Target, large ribosomal subunit protein bL17: MRHRKSGRQLNRNASHRKAMFKNMANSLFLYKTIRTTLPKAKELRRVVEPLITKAKIDSVANRRNAFSKLRDSAIVAKLFTELAPFYKDRPGGYIRILKAGFRTGDKAAMAIVQLIDLETMTDTTAGTTTS

Starting binder, a nanobody: EVQLVESGGGLVQAGGSLRLFCAASGFTVSDYDIAWLRQAPGKRREWVADIDSSGDTYYADSVKDRFTISRDNAKNTVSLQMNSLKPEDTAIYFCARIRTVESDDGDFTIIKYEYWGQGTQVTVSS

This is the structural model for those sequences.
Amino acid sequence: MRHRKSGRQLNRNASHRKAMFKNMANSLFLYKTIRTTLPKAKELRRVVEPLITKAKIDSVANRRNAFSKLRDSAIVAKLFTELAPFYKDRPGGYIRILKAGFRTGDKAAMAIVQLIDLETMTDTTAGTTTS
Amino acid sequence: EVQLVESGGGLVQAGGSLRLFCAASGFTVSDYDIAWLRQAPGKRREWVADIDSSGDTYYADSVKDRFTISRDNAKNTVSLQMNSLKPEDTAIYFCARIRTVESDDGDFTIIKYEYWGQGTQVTVSS
């Protein structure tokens, strides 16, 4: 009977998934909109919404916890100073998932993932290209 | 210099149709992803539809099967055909040039809104 098998590969697969969702969460917090597969979008929501909710209470312990998951101090600062205060009065549901058809090739169900309502903070004059 | 100019907005009865146009200058529309977004009174700007450089189209669920985004490369324009309009479609409609960046491992695409037009008002009366 094999003594130790598969555990190393399972740990590597879990670490890879964790890195993927970390990168997706950081990009969502920074750019506010990403496109990915529908299953990944749903899992990303499960990762991101608790981070926003916990960040409503700005403490050293909560910032350290967020950093352990995001590993980006600028994004953690953005989460606590901009994103969480923006959603202070919203009890949850900070993430919109919009179904976006199917990718050609493998027909994966696609989705657009957005932080709700952050786009309205953009000044309309800031979007013009004329000087 | 990059410019986007929306037109075609106006007042329409509920159930009616409008066609919006986004005229681009300073770049070729077929080289970029172009989006339509809208901002209703007292609300935040929301994504409506986009067309990527390959011509694939994507729609928000709230407008799917009612709105059609299309591109005219000869006129360097993107249009939004809006059918079966409802009062809740009342908003300022903006077109935007999107830059997309694939993640290193291809798990997701970052969407950045680079340039915006001035917007065109659409009002749907009951």
């Amino acid at each position: 009977m094999r003594h130790r098998k598969s555990g190393r590969q399972l740990n590597r697969n879990a670490s890879h998934r964790k890195a993927m969702f970390k990168n997706m969460a950081n990009s969502l917090f920074l750019y506010k909109t990403i496109r990915t597969t529908l299953p990944k979008a749903k899992e990303l929501r499960r990762v991101v919404e608790p981070l926003i909710t916990k960040a409503k209470i700005d403490s050293v312990a909560n910032r350290r916890n967020a950093f352990s998951k995001l590993r980006d101090s600028a994004i953690v600062a953005k989460l606590f100073t901009e994103l969480a205060p923006f959603y202070k009065d919203r009890p949850g549901g900070y993430i919109r998932i919009l179904k976006a058809g199917f990718r050609t090739g493998d027909k994966a169900a696609m989705a657009i993932v957005q932080l709700i309502d952050l786009e309205t903070m953009t000044d309309t004059t800031a979007g013009t290209t004329t000087s | 210099e990059v410019q986007l100019v929306e037109s075609g907005g106006g007042l329409v009865q509920a159930g009616g149709s409008l066609r919006l146009f986004c005229a681009a200058s300073g770049f070729t529309v077929s080289d970029y992803d172009i989006a339509w977004l809208r901002q209703a009174p007292g609300k935040r700007r929301e994504w409506v539809a986009d067309i990527d450089s390959s011509g694939d189209t994507y729609y928000a669920d709230s407008v799917k099967d009612r709105f059609t985004i299309s591109r005219d490369n000869a006129k360097n324009t993107v249009s939004l055909q809006m059918n079966s309009l409802k009062p809740e479609d009342t908003a300022i409609y903006f077109c935007a040039r999107i830059r997309t960046v694939e993640s290193d491992d291809g798990d997701f695409t970052i969407i950045k809104y680079e340039y915006w037009g001035q917007g065109t008002q659409v009002t749907v009366s009951s």

The site centres on the target's T33–T36 strand and nearby helical residues M20, N23, M24, S27, Y31 and K40. The nanobody's CDR3 loop pairs with that strand, backbone to backbone, while CDR2 and the framework reach target R35, L98, A100, I112 and D117. Numbering is sequential along each chain, with no antibody scheme. All structures and binding effects here are predicted, and none is measured. Each trial alters the best design so far, called the baseline.

Binder I110 rests against target S27 and Y31, while binder I111 lies over target T33 and R35 and pairs with the T33 backbone. What does I110L/I111S do?

Prediction: It underperforms by a wide margin in silico, and no reliable pose emerges. Serine probably strips nonpolar cover from the strand, though leucine's different branching could also matter. The baseline stays.

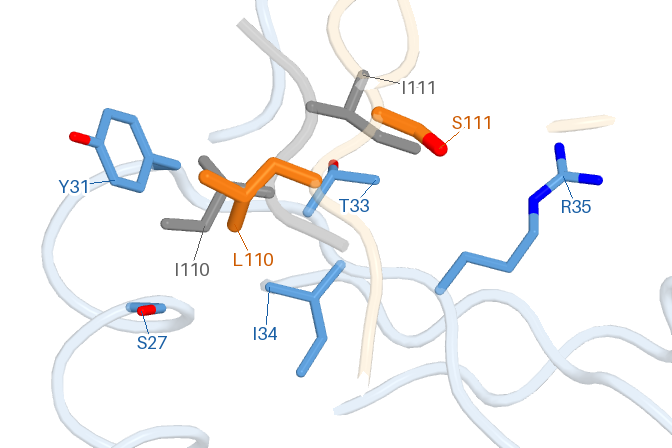
I110L/I111S beside target S27, Y31, T33 and R35, with old side chains gray, new ones orange and target residues blue. Only one of the repeated predictions is pictured each time, with dashes for its possible hydrogen bonds; the text goes by what most predictions agree on, which may be fewer bonds.

At the end of CDR3, binder Y115 leans on T129 in the target's tail. How does Y115N fare?

Prediction: The modelled interaction gets slightly weaker, so tyrosine stays. Asparagine only grazes target G127 and T130, the pose shifts, and binder I110 loses target S27. The smaller side chain may offer the tail too little surface.

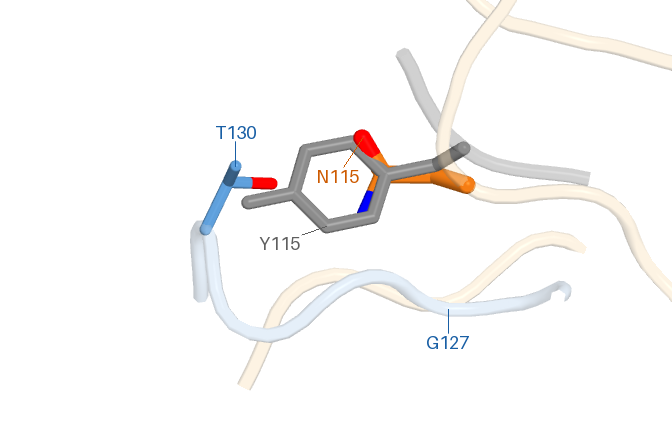
Y115N near target G127 and T130, with the old binder overlaid on the new pose.

Binder F108 nestles among target N23, M24, S27 and I34, and binder K112 touches target Y31. What comes of F108Y/K112E?

Prediction: It roughly ties the baseline in silico and is not adopted. In a shifted pose, tyrosine keeps the ring's contacts and adds hydrogen bonds to target S27 and the N23 backbone. Glutamate still touches target Y31. Extra hydrogen bonds need not pay off, since polar groups give up water to form them.

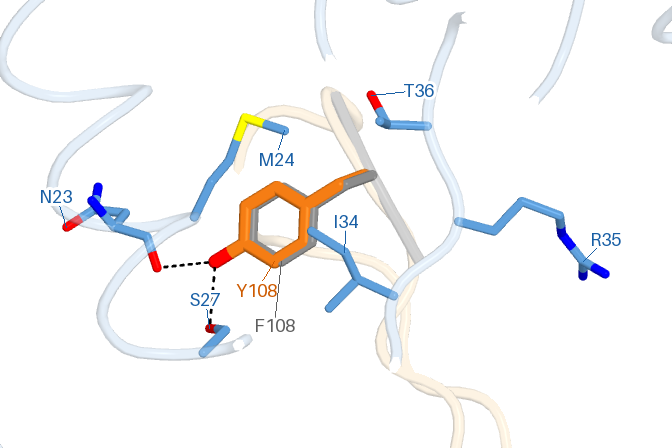
F108Y among target N23, M24, S27 and I34.

In CDR2, Y58 contacts target A100. In CDR3, T109 pairs with the backbone of target R35, and K112 meets target Y31. What happens with Y58E/T109D/K112Y?

Prediction: The modelled interaction gets much weaker, and the set is dropped. With no dependable pose, the cause is uncertain. Losing an aromatic contact at binder position 58 and placing a charge on the paired strand are both plausible costs.

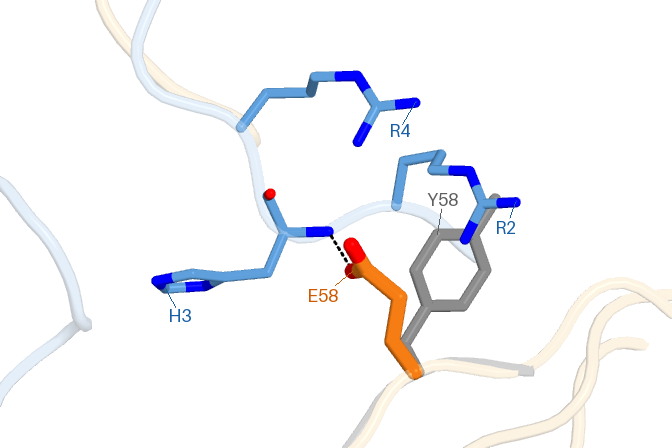
Y58E with target R2, H3 and R4, the old binder superimposed on the new pose.

Binder D107 touches target M20, forms a salt bridge with target K40 and makes a backbone hydrogen bond to target T36. Next door, binder F108 sits between the target's helix and strand. Where does D107W/F108S land?

Prediction: Far below the baseline in silico, with no trustworthy pose. Serine probably leaves the ring's space unfilled, and tryptophan may crowd its surroundings, but the two effects cannot be separated.

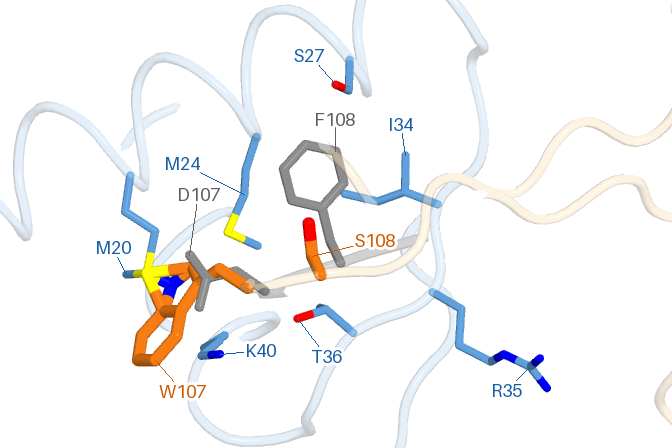
D107W/F108S beside target M20, M24, S27, I34, T36 and K40.

Binder T109 holds target R35 through its backbone, and binder K112 lies against target Y31. How does T109Q/K112W, which enlarges both, compare?

Prediction: It underperforms in silico and is set aside. Glutamine keeps the backbone pairing and adds a hydrogen bond to target R35, while tryptophan still meets target Y31. However, two salt bridges disappear: binder D50 to target R35, and binder R44 to target D117. Glutamine may compete with D50 for the same arginine.

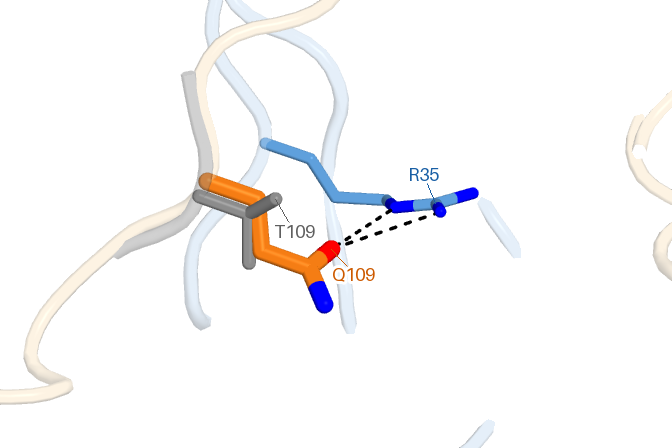
T109Q next to target R35.

What about T109W alone, placing a large ring on the binder residue that pairs with target R35?

Prediction: The modelled interaction gets weaker, and the binder cannot be placed with confidence, so threonine stays. This time a single substitution is responsible. A backbone hydrogen bond needs no large side chain, and the added bulk may obstruct the pairing.

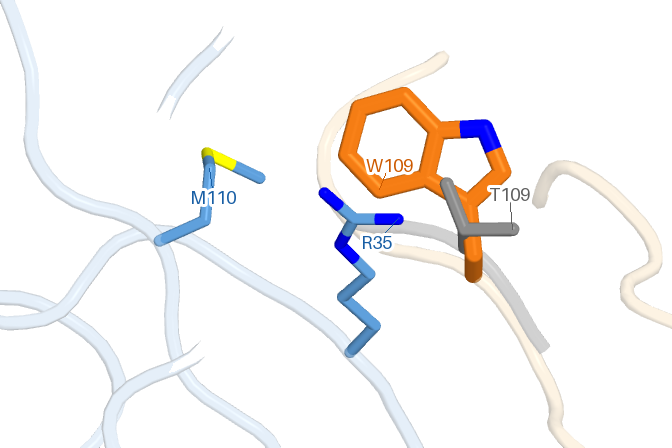
T109W near target R35 and M110.

Together, binder F108, T109 and I110 contact target N23, M24, S27, Y31, I34 and R35. What is the effect of F108G/T109S/I110G?

Prediction: The variant heavily underperforms in silico, lacks a credible pose and is discarded. The glycines remove two hydrophobic side chains and loosen the backbone, which likely outweighs serine's missing methyl group, although this trial does not isolate them.

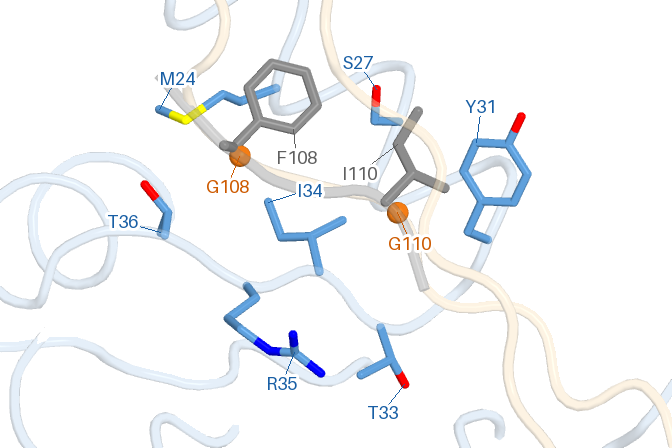
F108G and I110G facing target M24, S27, Y31 and the T33–T36 strand.

Binder E102 has no lasting target contact, whereas binder F108 sits among target N23, M24, S27 and I34, and binder K112 adjoins target Y31. How does E102R/F108Y/K112L do?

Prediction: It outperforms in silico and becomes the baseline. Tyrosine again hydrogen-bonds to target S27 and the N23 backbone, leucine rests on target Y31, and arginine finds no steady partner. Leucine may suit an aromatic neighbour, and the charge reversal may act indirectly, but no one substitution can claim the gain.

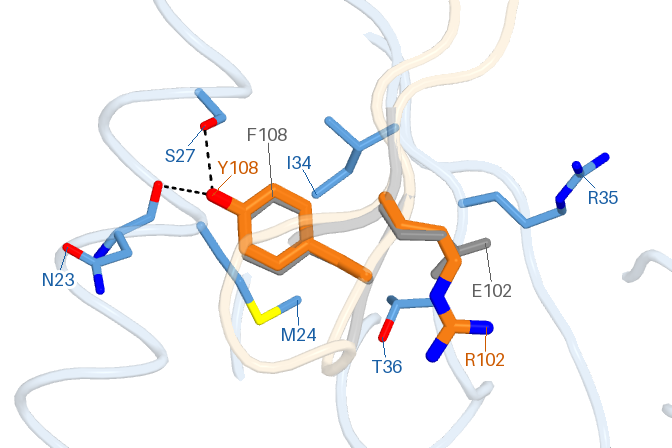
F108Y and E102R, shown with target N23, M24, S27 and I34.

Binder Y108 now hydrogen-bonds to target N23 and S27. Does removing its hydroxyl with Y108F matter?

Prediction: The modelled interaction is about unchanged, and the baseline keeps tyrosine. Phenylalanine loses those bonds but retains the same neighbours as the pose shifts. The ring therefore seems more important than the hydroxyl, and the previous gain probably owes more to E102R, K112L or both.

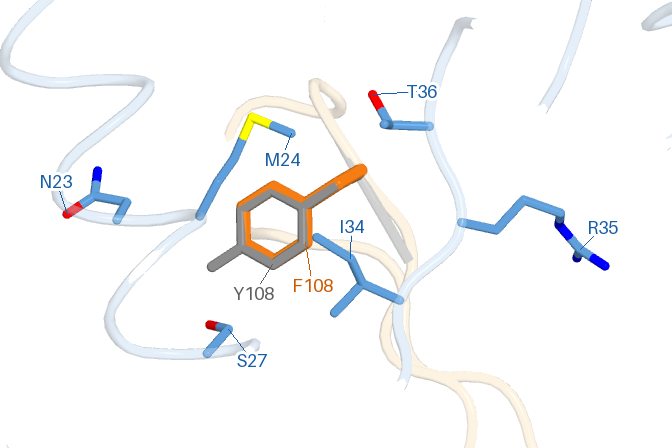
Y108F surrounded by target N23, M24, S27 and I34.

Binder D52, in CDR2, has no stable target contact, while binder D107 engages target M20, T36 and K40. What follows when D52Q/D107V removes both negative charges?

Prediction: The modelled interaction gets slightly stronger, and both substitutions carry forward. The pose shifts, with glutamine just brushing target R35. Valine gives up the salt bridge, but keeps the backbone bond to target T36 and presses against target M20 and K40. Methionine and lysine's hydrocarbon stem may welcome a nonpolar partner, though either substitution could supply the gain.

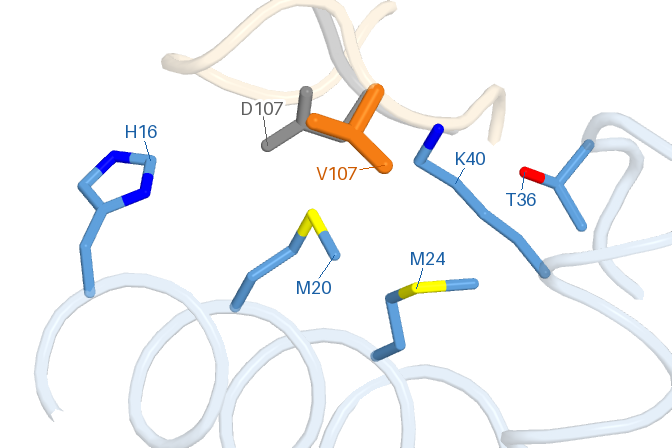
D107V among target H16, M20, M24, T36 and K40.

Binder T57, also in CDR2, makes no persistent target contact, and binder T109 pairs with target R35. What does T57I/T109S bring?

Prediction: By a small margin it outperforms in silico, making it the new baseline. Serine preserves the backbone pairing, isoleucine has no steady contact, and binder Y58 now reaches target R35. A small side chain appears sufficient at binder position 109, although its share of the improvement is unknown.

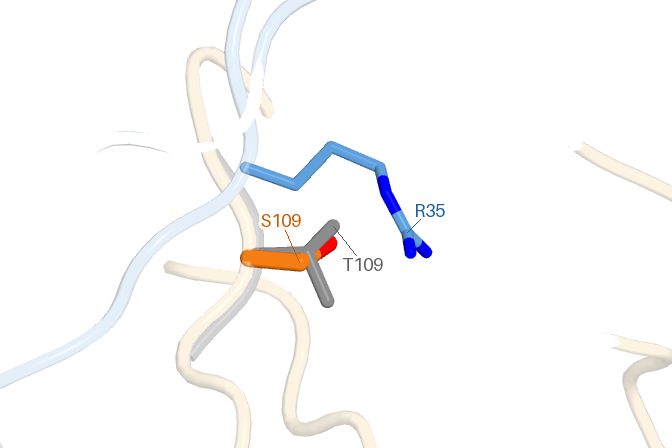
T109S alongside target R35.

Binder D56 skims target T104, and binder I110 spans target S27 and Y31. How does D56T/I110Y turn out?

Prediction: It comes out about level in silico, leaving the baseline in place. Threonine has no steady contact. Tyrosine keeps target Y31 but loses S27, and binder I111 loses target R35. New contacts elsewhere, including binder E1 with the target's tail, may offset those losses.

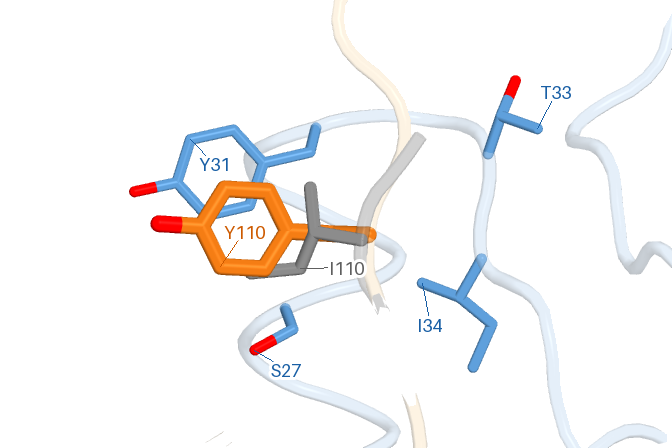
I110Y beside target S27, Y31, T33 and I34.

Binder V101 lies in CDR3 without a consistent target contact. Does the extra carbon of V101I make a difference?

Prediction: A slightly stronger modelled interaction results, and the substitution is kept. Isoleucine has no regular target partner either, and binder Y115 loses a contact with target A126. The contacts do not explain this gain.

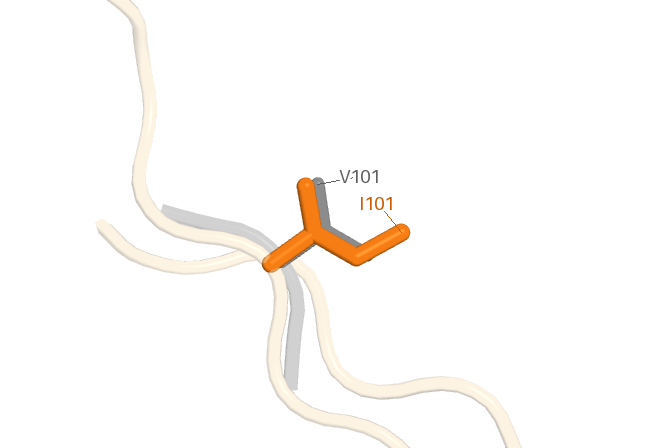
V101I, with no target residue near enough to draw.

Binder S109 pairs with target R35, binder I111 covers target T33, I34 and R35, and binder E114 lightly touches target T129. What does S109L/I111H/E114N change?

Prediction: It underperforms in silico and is not kept. Both backbone pairings survive, leucine contacts target R35, and asparagine forms backbone bonds with target T128 and T129. Yet histidine trades target R35 for target I112, and binder W47, Y58 and I110 lose target L98, R35 and S27, respectively. Bulk at binder position 109 or polarity at 111 may unsettle the wider interface.

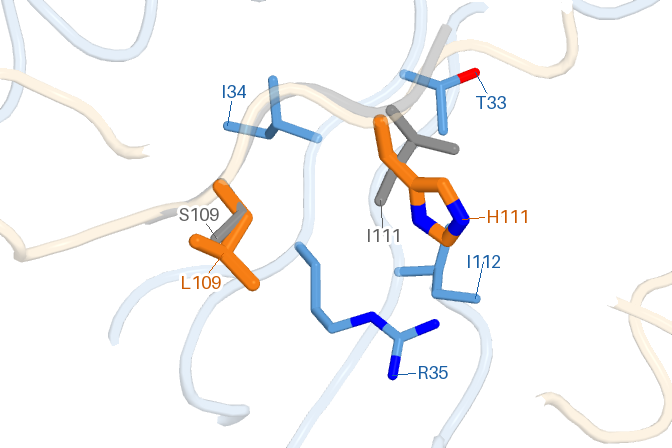
I111H and S109L against target T33, I34, R35 and I112.

The best design carries D52Q/T57I/V101I/E102R/D107V/F108Y/T109S/K112L. It far outperforms the starting nanobody in silico, with moderate confidence in its predicted interface.

Its sequence: EVQLVESGGGLVQAGGSLRLFCAASGFTVSDYDIAWLRQAPGKRREWVADIQSSGDIYYADSVKDRFTISRDNAKNTVSLQMNSLKPEDTAIYFCARIRTIRSDDGVYSIILYEYWGQGTQVTVSS

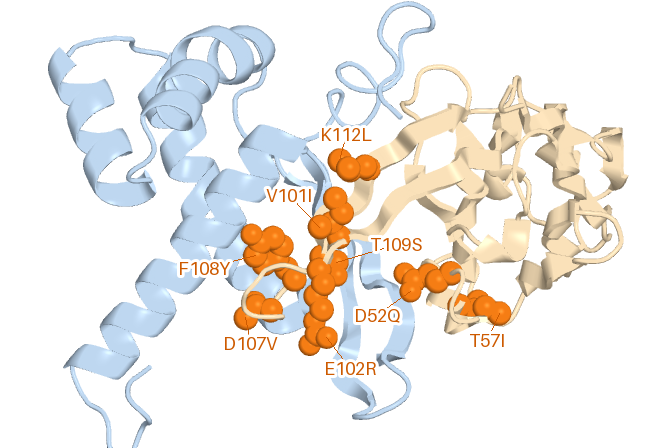
The whole final complex, with the target pale blue, the binder pale orange and changed side chains as orange spheres.

So what does this target want? The predictions favor a CDR3 that runs along the target strand, with binder positions 107, 109 and 111 making backbone hydrogen bonds to target T36, R35 and T33. They favor an aromatic ring at binder 108, either phenylalanine or tyrosine, a small serine or threonine at 109, and isoleucine at 111. Isoleucine at binder 110 and leucine at 112 cover target Y31, with tyrosine apparently tolerated at 110. Valine can serve at binder 107 without a salt bridge.

Around that core, the favored model keeps binder W47 on target L98, A100 and I112, binder Y58 on target R35 and M110, and binder Y115 on the target's tail. Salt bridges join binder D50 to target R35 and binder R44 to target D117. The predictions argue against enlarging binder 109 and, mildly, against asparagine at 115. They also discourage removing the ring at 108, putting glycine at 110 or making 111 polar, although those warnings rest on combined substitutions.